# A nanobody interface on a Fusobacterium PH domain-containing protein

The target is a PH domain-containing protein from Fusobacterium, possibly a single domain of it, and the binder is a 116-residue nanobody.

Target sequence: MSIPAELLNIVFVEELKATPPEIEKMLVNGERVIASFKSLRDIGAITNKRIIYFNKQGLIGKKIEAYSIPLRSIDMFSSENAGIIDFTTEFQLWTKVGVMKMSFPKKVDVHNIIRAFSEYIL

Starting nanobody: QVQLQESGGGLVQAGGSLRLSCAASGNSIKDLALGWYRQAPGKEREFVAGIRLDEIRYADSVKGRFTISRDNAKNTVYLQMNSLKPEDTAVYYCAALDLLTNRKYWGQGTQVTVSS

Here is the predicted structure of the unmutated complex.
Amino acid sequence: MSIPAELLNIVFVEELKATPPEIEKMLVNGERVIASFKSLRDIGAITNKRIIYFNKQGLIGKKIEAYSIPLRSIDMFSSENAGIIDFTTEFQLWTKVGVMKMSFPKKVDVHNIIRAFSEYIL
Amino acid sequence: QVQLQESGGGLVQAGGSLRLSCAASGNSIKDLALGWYRQAPGKEREFVAGIRLDEIRYADSVKGRFTISRDNAKNTVYLQMNSLKPEDTAVYYCAALDLLTNRKYWGQGTQVTVSS
């Protein structure tokens, strides 16, 4: 089983001030959004339960997909200040279905993201 | 796939100016984060300036002297270098990050030499 291509390399370009309605509709009882983001074409969020990646670029005849990566499925993660052109912080996540990379703008306070991941690994 | 080609390097006296150009092909620069790095002999490659969407960043050593800009119609990013100092002597590299795929690209570099 391999990680879907849409999840191999996720580049978020901006942190959102409010959670998009598409993501709010997906939340379950006891779930809260820690932070939400947009990529060039899609949106995503980190909650206390999962990482959500919502594909907004669907076309007629193409399925619109929302991916949920449970935080419990993350076996290990790393973070580093390794972005080319000095704009991003990059995370690598080792999951049960493969390794995925997520990049965030350097202005994003990644301590909350690290804390969320750490609660389920530790 | 993105290809990057630098031009505009050369020899200039201290206090002078140069403008570097980095022409991109393959992708629109609207979908790229673009920037400049430099490497002096015997030193590590260091960040100089970058532009991503509407955000611009500079290294402290060049603030106020260098200006990064872009021309979307020509698919080109520029580095205007003013008040040049001998310590600005380096090979200058254009770099790009594809904001859709996270792929990274480098140009081949252009030499800038600032004589005292």

The target site combines strand residues, including N9, V11, V13 and E90, with loops carrying L40, R41, I84 to F87, K106 and K107. Numbering is sequential along each chain and follows no antibody scheme. All structures and binding outcomes here are predicted, not measured. Each candidate alters the working design, the best nanobody so far.

## CDR2 and the neighboring core

Candidate 1 is L34->V + R52->M. L34 grazes target I85, while R52 lies against target V13 and F87 and hydrogen-bonds to the V13 backbone. Computed binding goes up, and both changes enter the working design. M52 retains only the F87 contact, and binder A95 loosens from I85. An uncharged side chain may suit this hydrophobic patch, although neither change is tested alone.

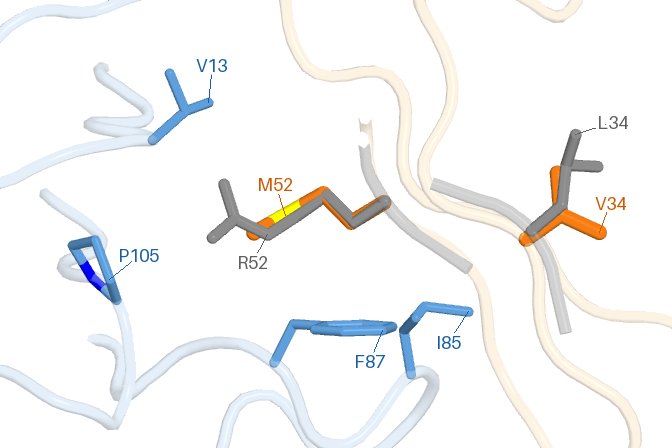
R52->M + L34->V near target V13, I85 and F87, with old side chains gray, new ones orange and target residues blue. In every panel, a dashed line is a polar contact in that particular model; the text follows the consensus of the predictions, so the two can differ.

Candidate 2, A33->E + A95->F, replaces alanines that respectively rest on target I85 and skim target I84 and I85. The predicted loss is large. No reliable complex forms in the model, perhaps because bigger side chains crowd this loop.

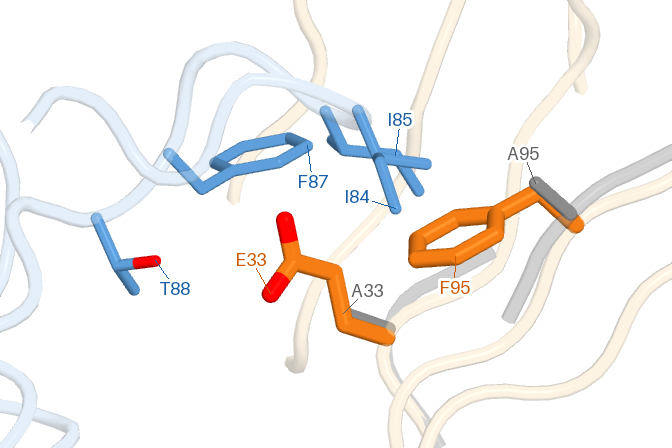
A33->E + A95->F beside target I84, I85 and F87.

Candidate 3 is D31->N + E55->Q, where D31 contacts target L40 and E55 contacts target F87 and K107. Computed binding is essentially unchanged, and the working design stands. Q55 hydrogen-bonds to the target V13 backbone, possibly offsetting reduced packing at both positions.

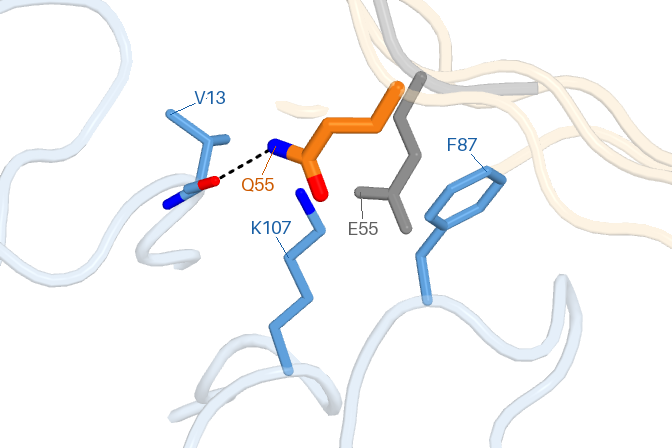
E55->Q with target V13, F87 and K107.

## CDR3 and its flanking loops

In candidate 4, G50->S + L99->E, the glycine is marginally in contact with target F87 and the leucine covers target V13 and L40. It ranks lower. S50 now meets F87, while binder M52 and R57 lose it. E99 keeps the leucine's partners, but its charge probably suits them poorly.

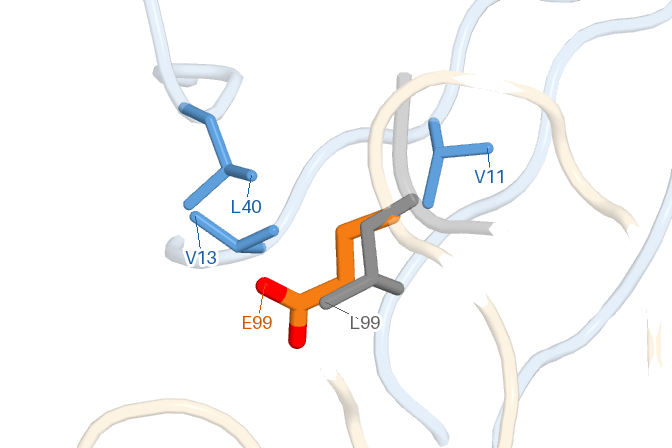
L99->E with target V11, V13 and L40.

Candidate 5 is D31->G + K104->F. D31 touches target L40, and K104 lies along target I84 and forms a salt bridge with target E90. The calculation disfavors the pair. F104 reaches target I84 and I85, but the bridge disappears, as does binder N102's hydrogen bond to E90, and G31 scarcely reaches L40. The added packing apparently cannot repay these losses.

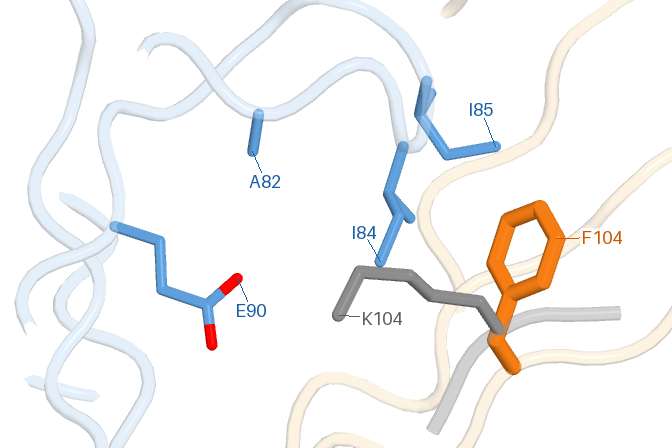
K104->F with target I84, I85 and E90.

Candidate 6 combines M52->L + E55->G + N102->R. M52 touches target F87, and E55 target F87 and K107, while N102 sits on target N9 and V11 and hydrogen-bonds to target E90 and S103. Computed binding goes down sharply. The nanobody cannot be placed confidently; arginine may be too long for the asparagine's polar niche, but any of the changes could be responsible.

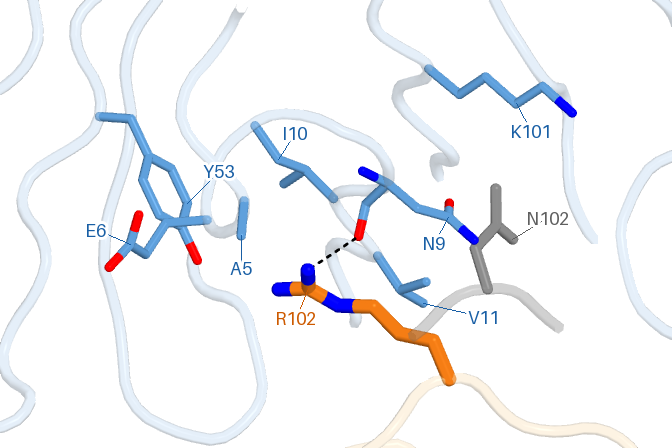
N102->R near target N9, V11 and K101.

Candidate 7, A96->L + L100->E, alters an alanine at the fringe of target I84 and I85 and a leucine against target L40 and R41. The result is a predicted loss. E100 keeps both contacts and adds a salt bridge to R41, while L96 stays peripheral, so the contacts do not explain the outcome.

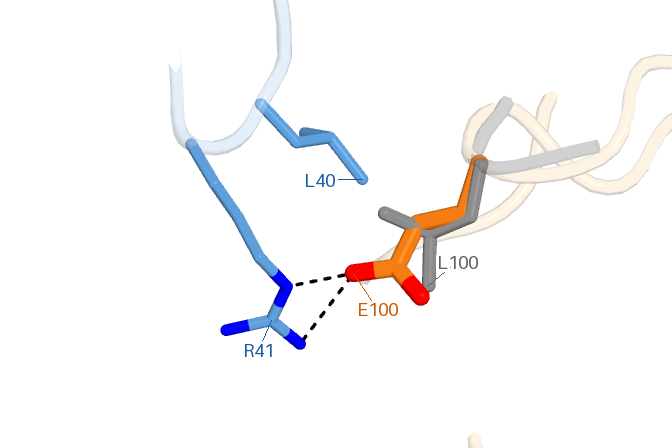
L100->E with target L40 and R41.

Candidate 8, L53->I + L99->F, exchanges leucines that both cover target V13 and L40. It ranks lower. F99 keeps these partners, but I53 loses L40, and binder N102 loses its bond to target E90. Shape seems to matter here as well as hydrophobicity.

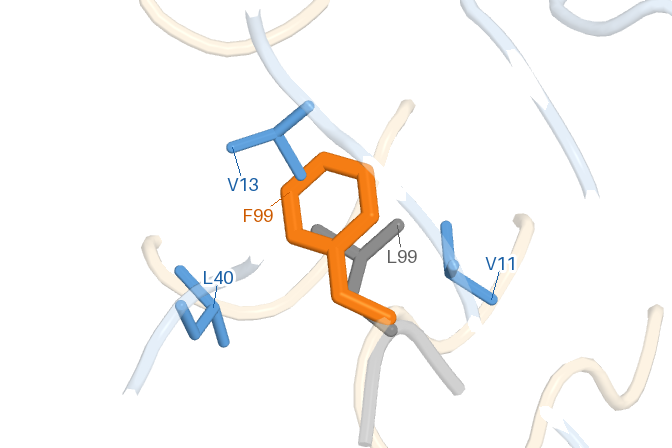
L99->F with target V11, V13 and L40.

## Around the target's I85 to F87 loop

Candidate 9 is A33->P + T101->M. A33 rests on target I85, and T101 brushes target N9. The pair is strongly disfavored by the calculation. No dependable binding mode emerges, conceivably because proline distorts the backbone next to I85.

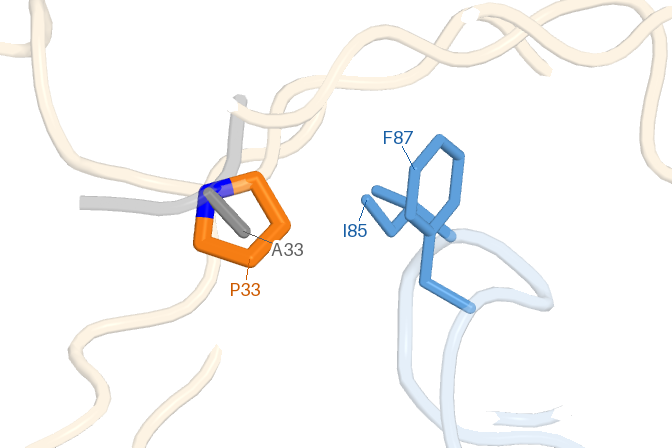
A33->P beside target I85 and F87.

Candidate 10 carries I51->F + E55->W + R57->K. I51 grazes target F87, E55 contacts target F87 and K107, and R57 touches F87 while hydrogen-bonding to the target D86 backbone. A predicted gain makes this the working design. W55 spreads across target F87, K106 and K107, K57 keeps the arginine's contacts and adds a salt bridge to D86, and F51 remains peripheral. Binder M52 also gains target V13 and T88. The broad indole and the charge pair plausibly both contribute.

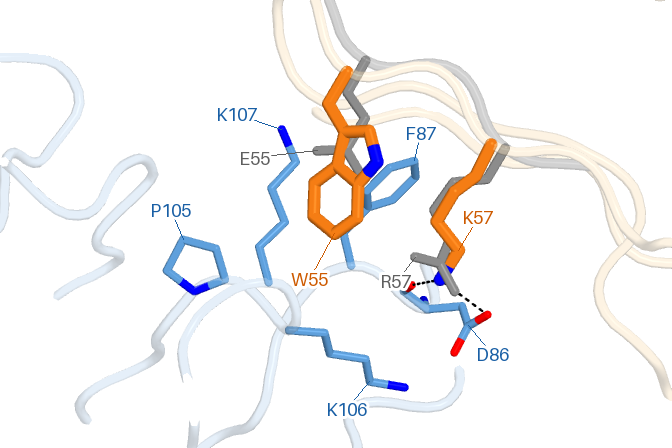
E55->W + R57->K with target D86, F87, K106 and K107.

Candidate 11 is K57->E + N102->T. K57 engages target D86 and F87, and N102 contacts target N9, V11 and E90. It ranks far lower. E57 has no stable partner, probably because D86 repels it, and T102 keeps the packing but lacks the hydrogen bond to E90.

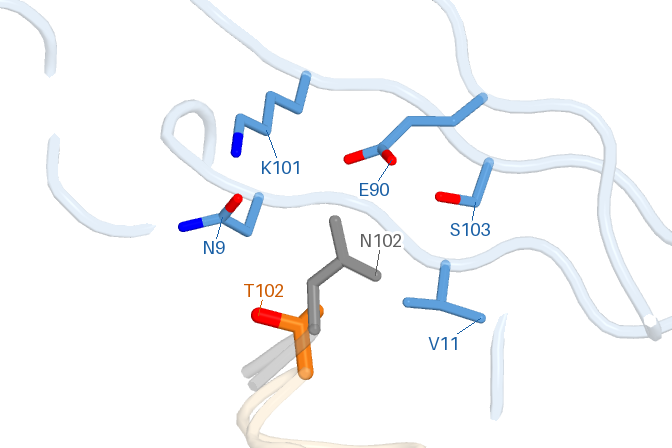
N102->T with target N9, V11 and E90.

Candidate 12, K57->F + L97->I, changes the lysine paired with target D86 and a leucine lying on target I85. Computed binding goes down steeply. The model finds no convincing arrangement, and phenylalanine's inability to form the salt bridge is one possible cause.

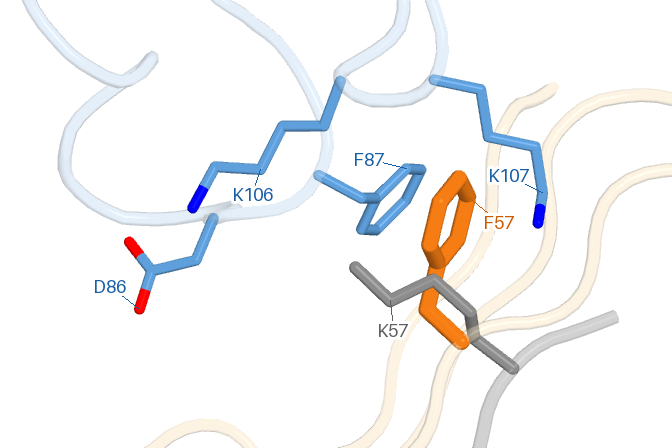
K57->F near target D86 and F87.

Candidate 13 is W55->F + L97->W + N102->D. W55 spans target F87, K106 and K107, L97 meets target I85, and N102 bonds to target E90. The calculation heavily disfavors it. With the placement unresolved, the reasons are conjectural: W97 may crowd I85, and D102 may repel E90.

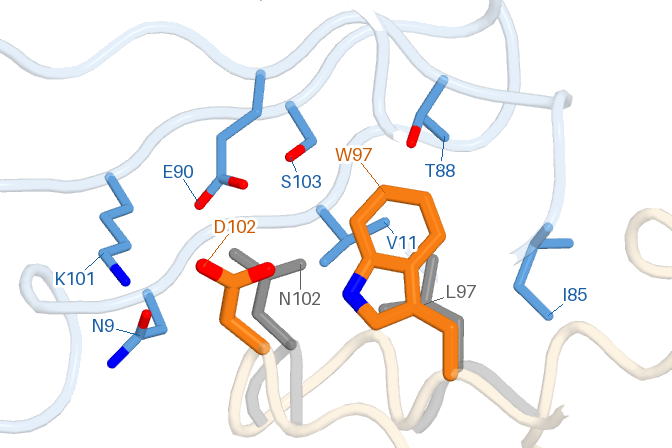
N102->D + L97->W, superimposed on the earlier design's pose, near target N9, V11, I85 and E90.

## The V13 patch and the charged rim

In candidate 14, G50->A + L53->F, the glycine skirts target F87 and the leucine sits on target V13. A large predicted loss follows. No trustworthy complex is obtained, suggesting limited room at one or both positions.

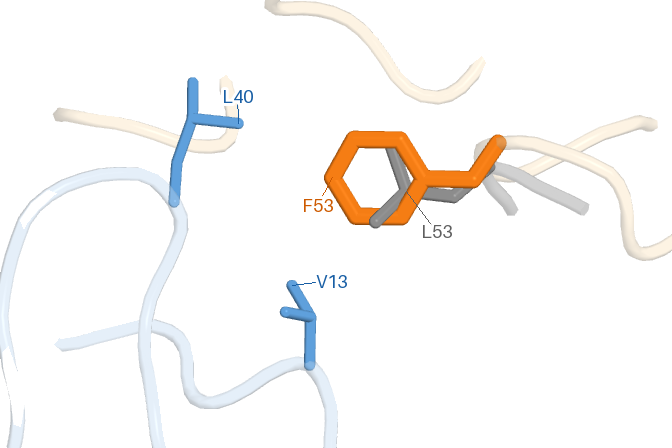
L53->F with target V13 and L40.

Candidate 15 is D31->R + L97->G, where D31 contacts target L40 and L97 contacts target I85. It ranks higher and becomes the working design. R31 lies near the like-charged target R41 and G97 has no lasting contact, so neither offers a direct explanation. Binder A33 now settles against I85, hinting that removing the leucine lets that loop seat better.

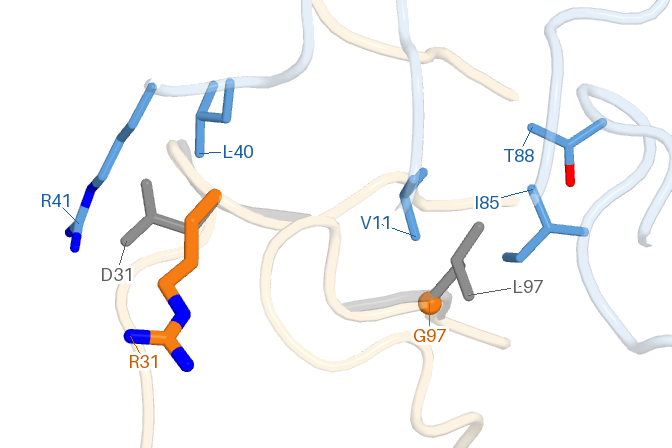
D31->R + L97->G with target L40, R41 and I85.

Candidate 16 is W55->E + K104->D. W55 covers target F87, K106 and K107, while K104 contacts target I84 and pairs with target E90. Computed binding goes down markedly. E55 keeps F87 and forms a salt bridge with K107, but D104 loses the E90 bridge and hardly reaches I84. The new charge pair seems insufficient to replace the aromatic surface and the lysine's interactions.

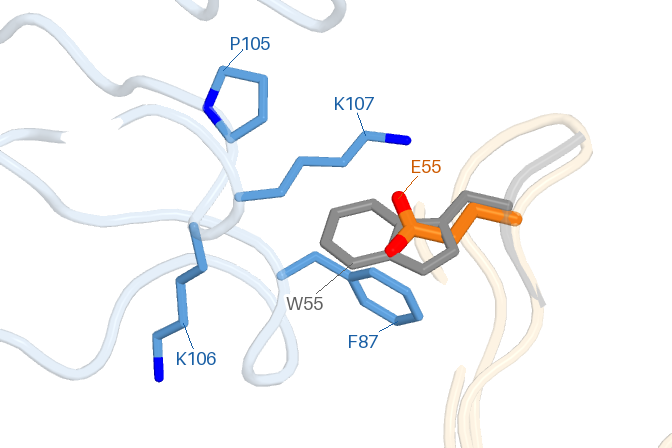
W55->E with target F87, K106 and K107.

Candidate 17, L53->N + D98->W, replaces the leucine on target V13 and an aspartate just within reach of target V11. It ranks far lower. The binding mode is uncertain; a polar group facing V13 or added bulk in CDR3 could be the cause.

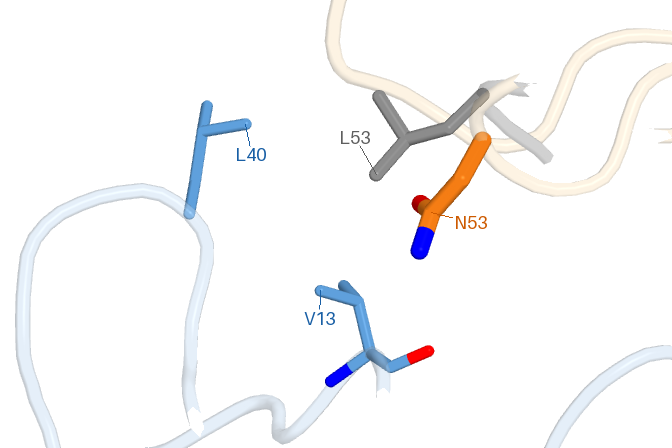
L53->N, superimposed on the earlier design's pose, near target V13 and L40.

## The whole interface

The best design is candidate 15, which carries D31->R + L34->V + I51->F + R52->M + E55->W + R57->K + L97->G. It ranks far above the start in computed binding, and its interface is predicted with moderate confidence.

Final nanobody: QVQLQESGGGLVQAGGSLRLSCAASGNSIKRLAVGWYRQAPGKEREFVAGFMLDWIKYADSVKGRFTISRDNAKNTVYLQMNSLKPEDTAVYYCAAGDLLTNRKYWGQGTQVTVSS

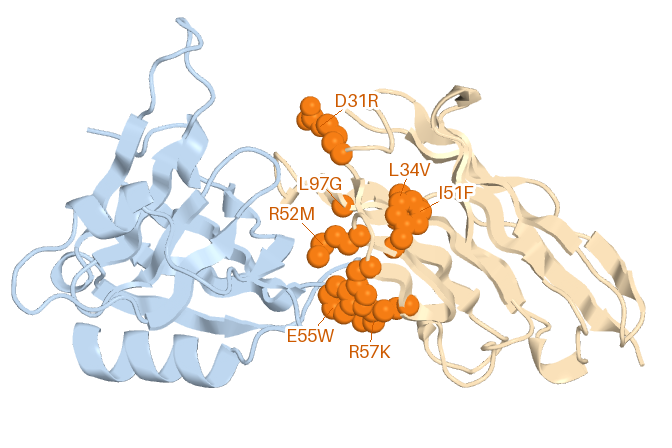
The final complex, with the target pale blue, the binder pale orange and side chains that differ from the start as orange spheres.

The predictions favor a hydrophobic center bordered by matched polar groups, though every change is tested in combination, so individual preferences are inferred. In CDR2, they favor a flexible nonpolar M52 over target V13 and F87, a large aromatic W55 across target F87, K106 and K107, and a positive residue at 57 for target D86. Binder leucines 53 and 99 suit target V13, and leucine 100 suits target L40 and R41. Target E90 is best served by an amide at binder position 102 and a lysine at 104.

Near target I85, the calculation prefers small binder residues: alanine at 33 and 95 and glycine at 97. It disfavors designs that enlarge binder positions 33, 50, 95 or 96, replace the leucines at 53, 99 or 100, or put an acid opposite target D86 or E90.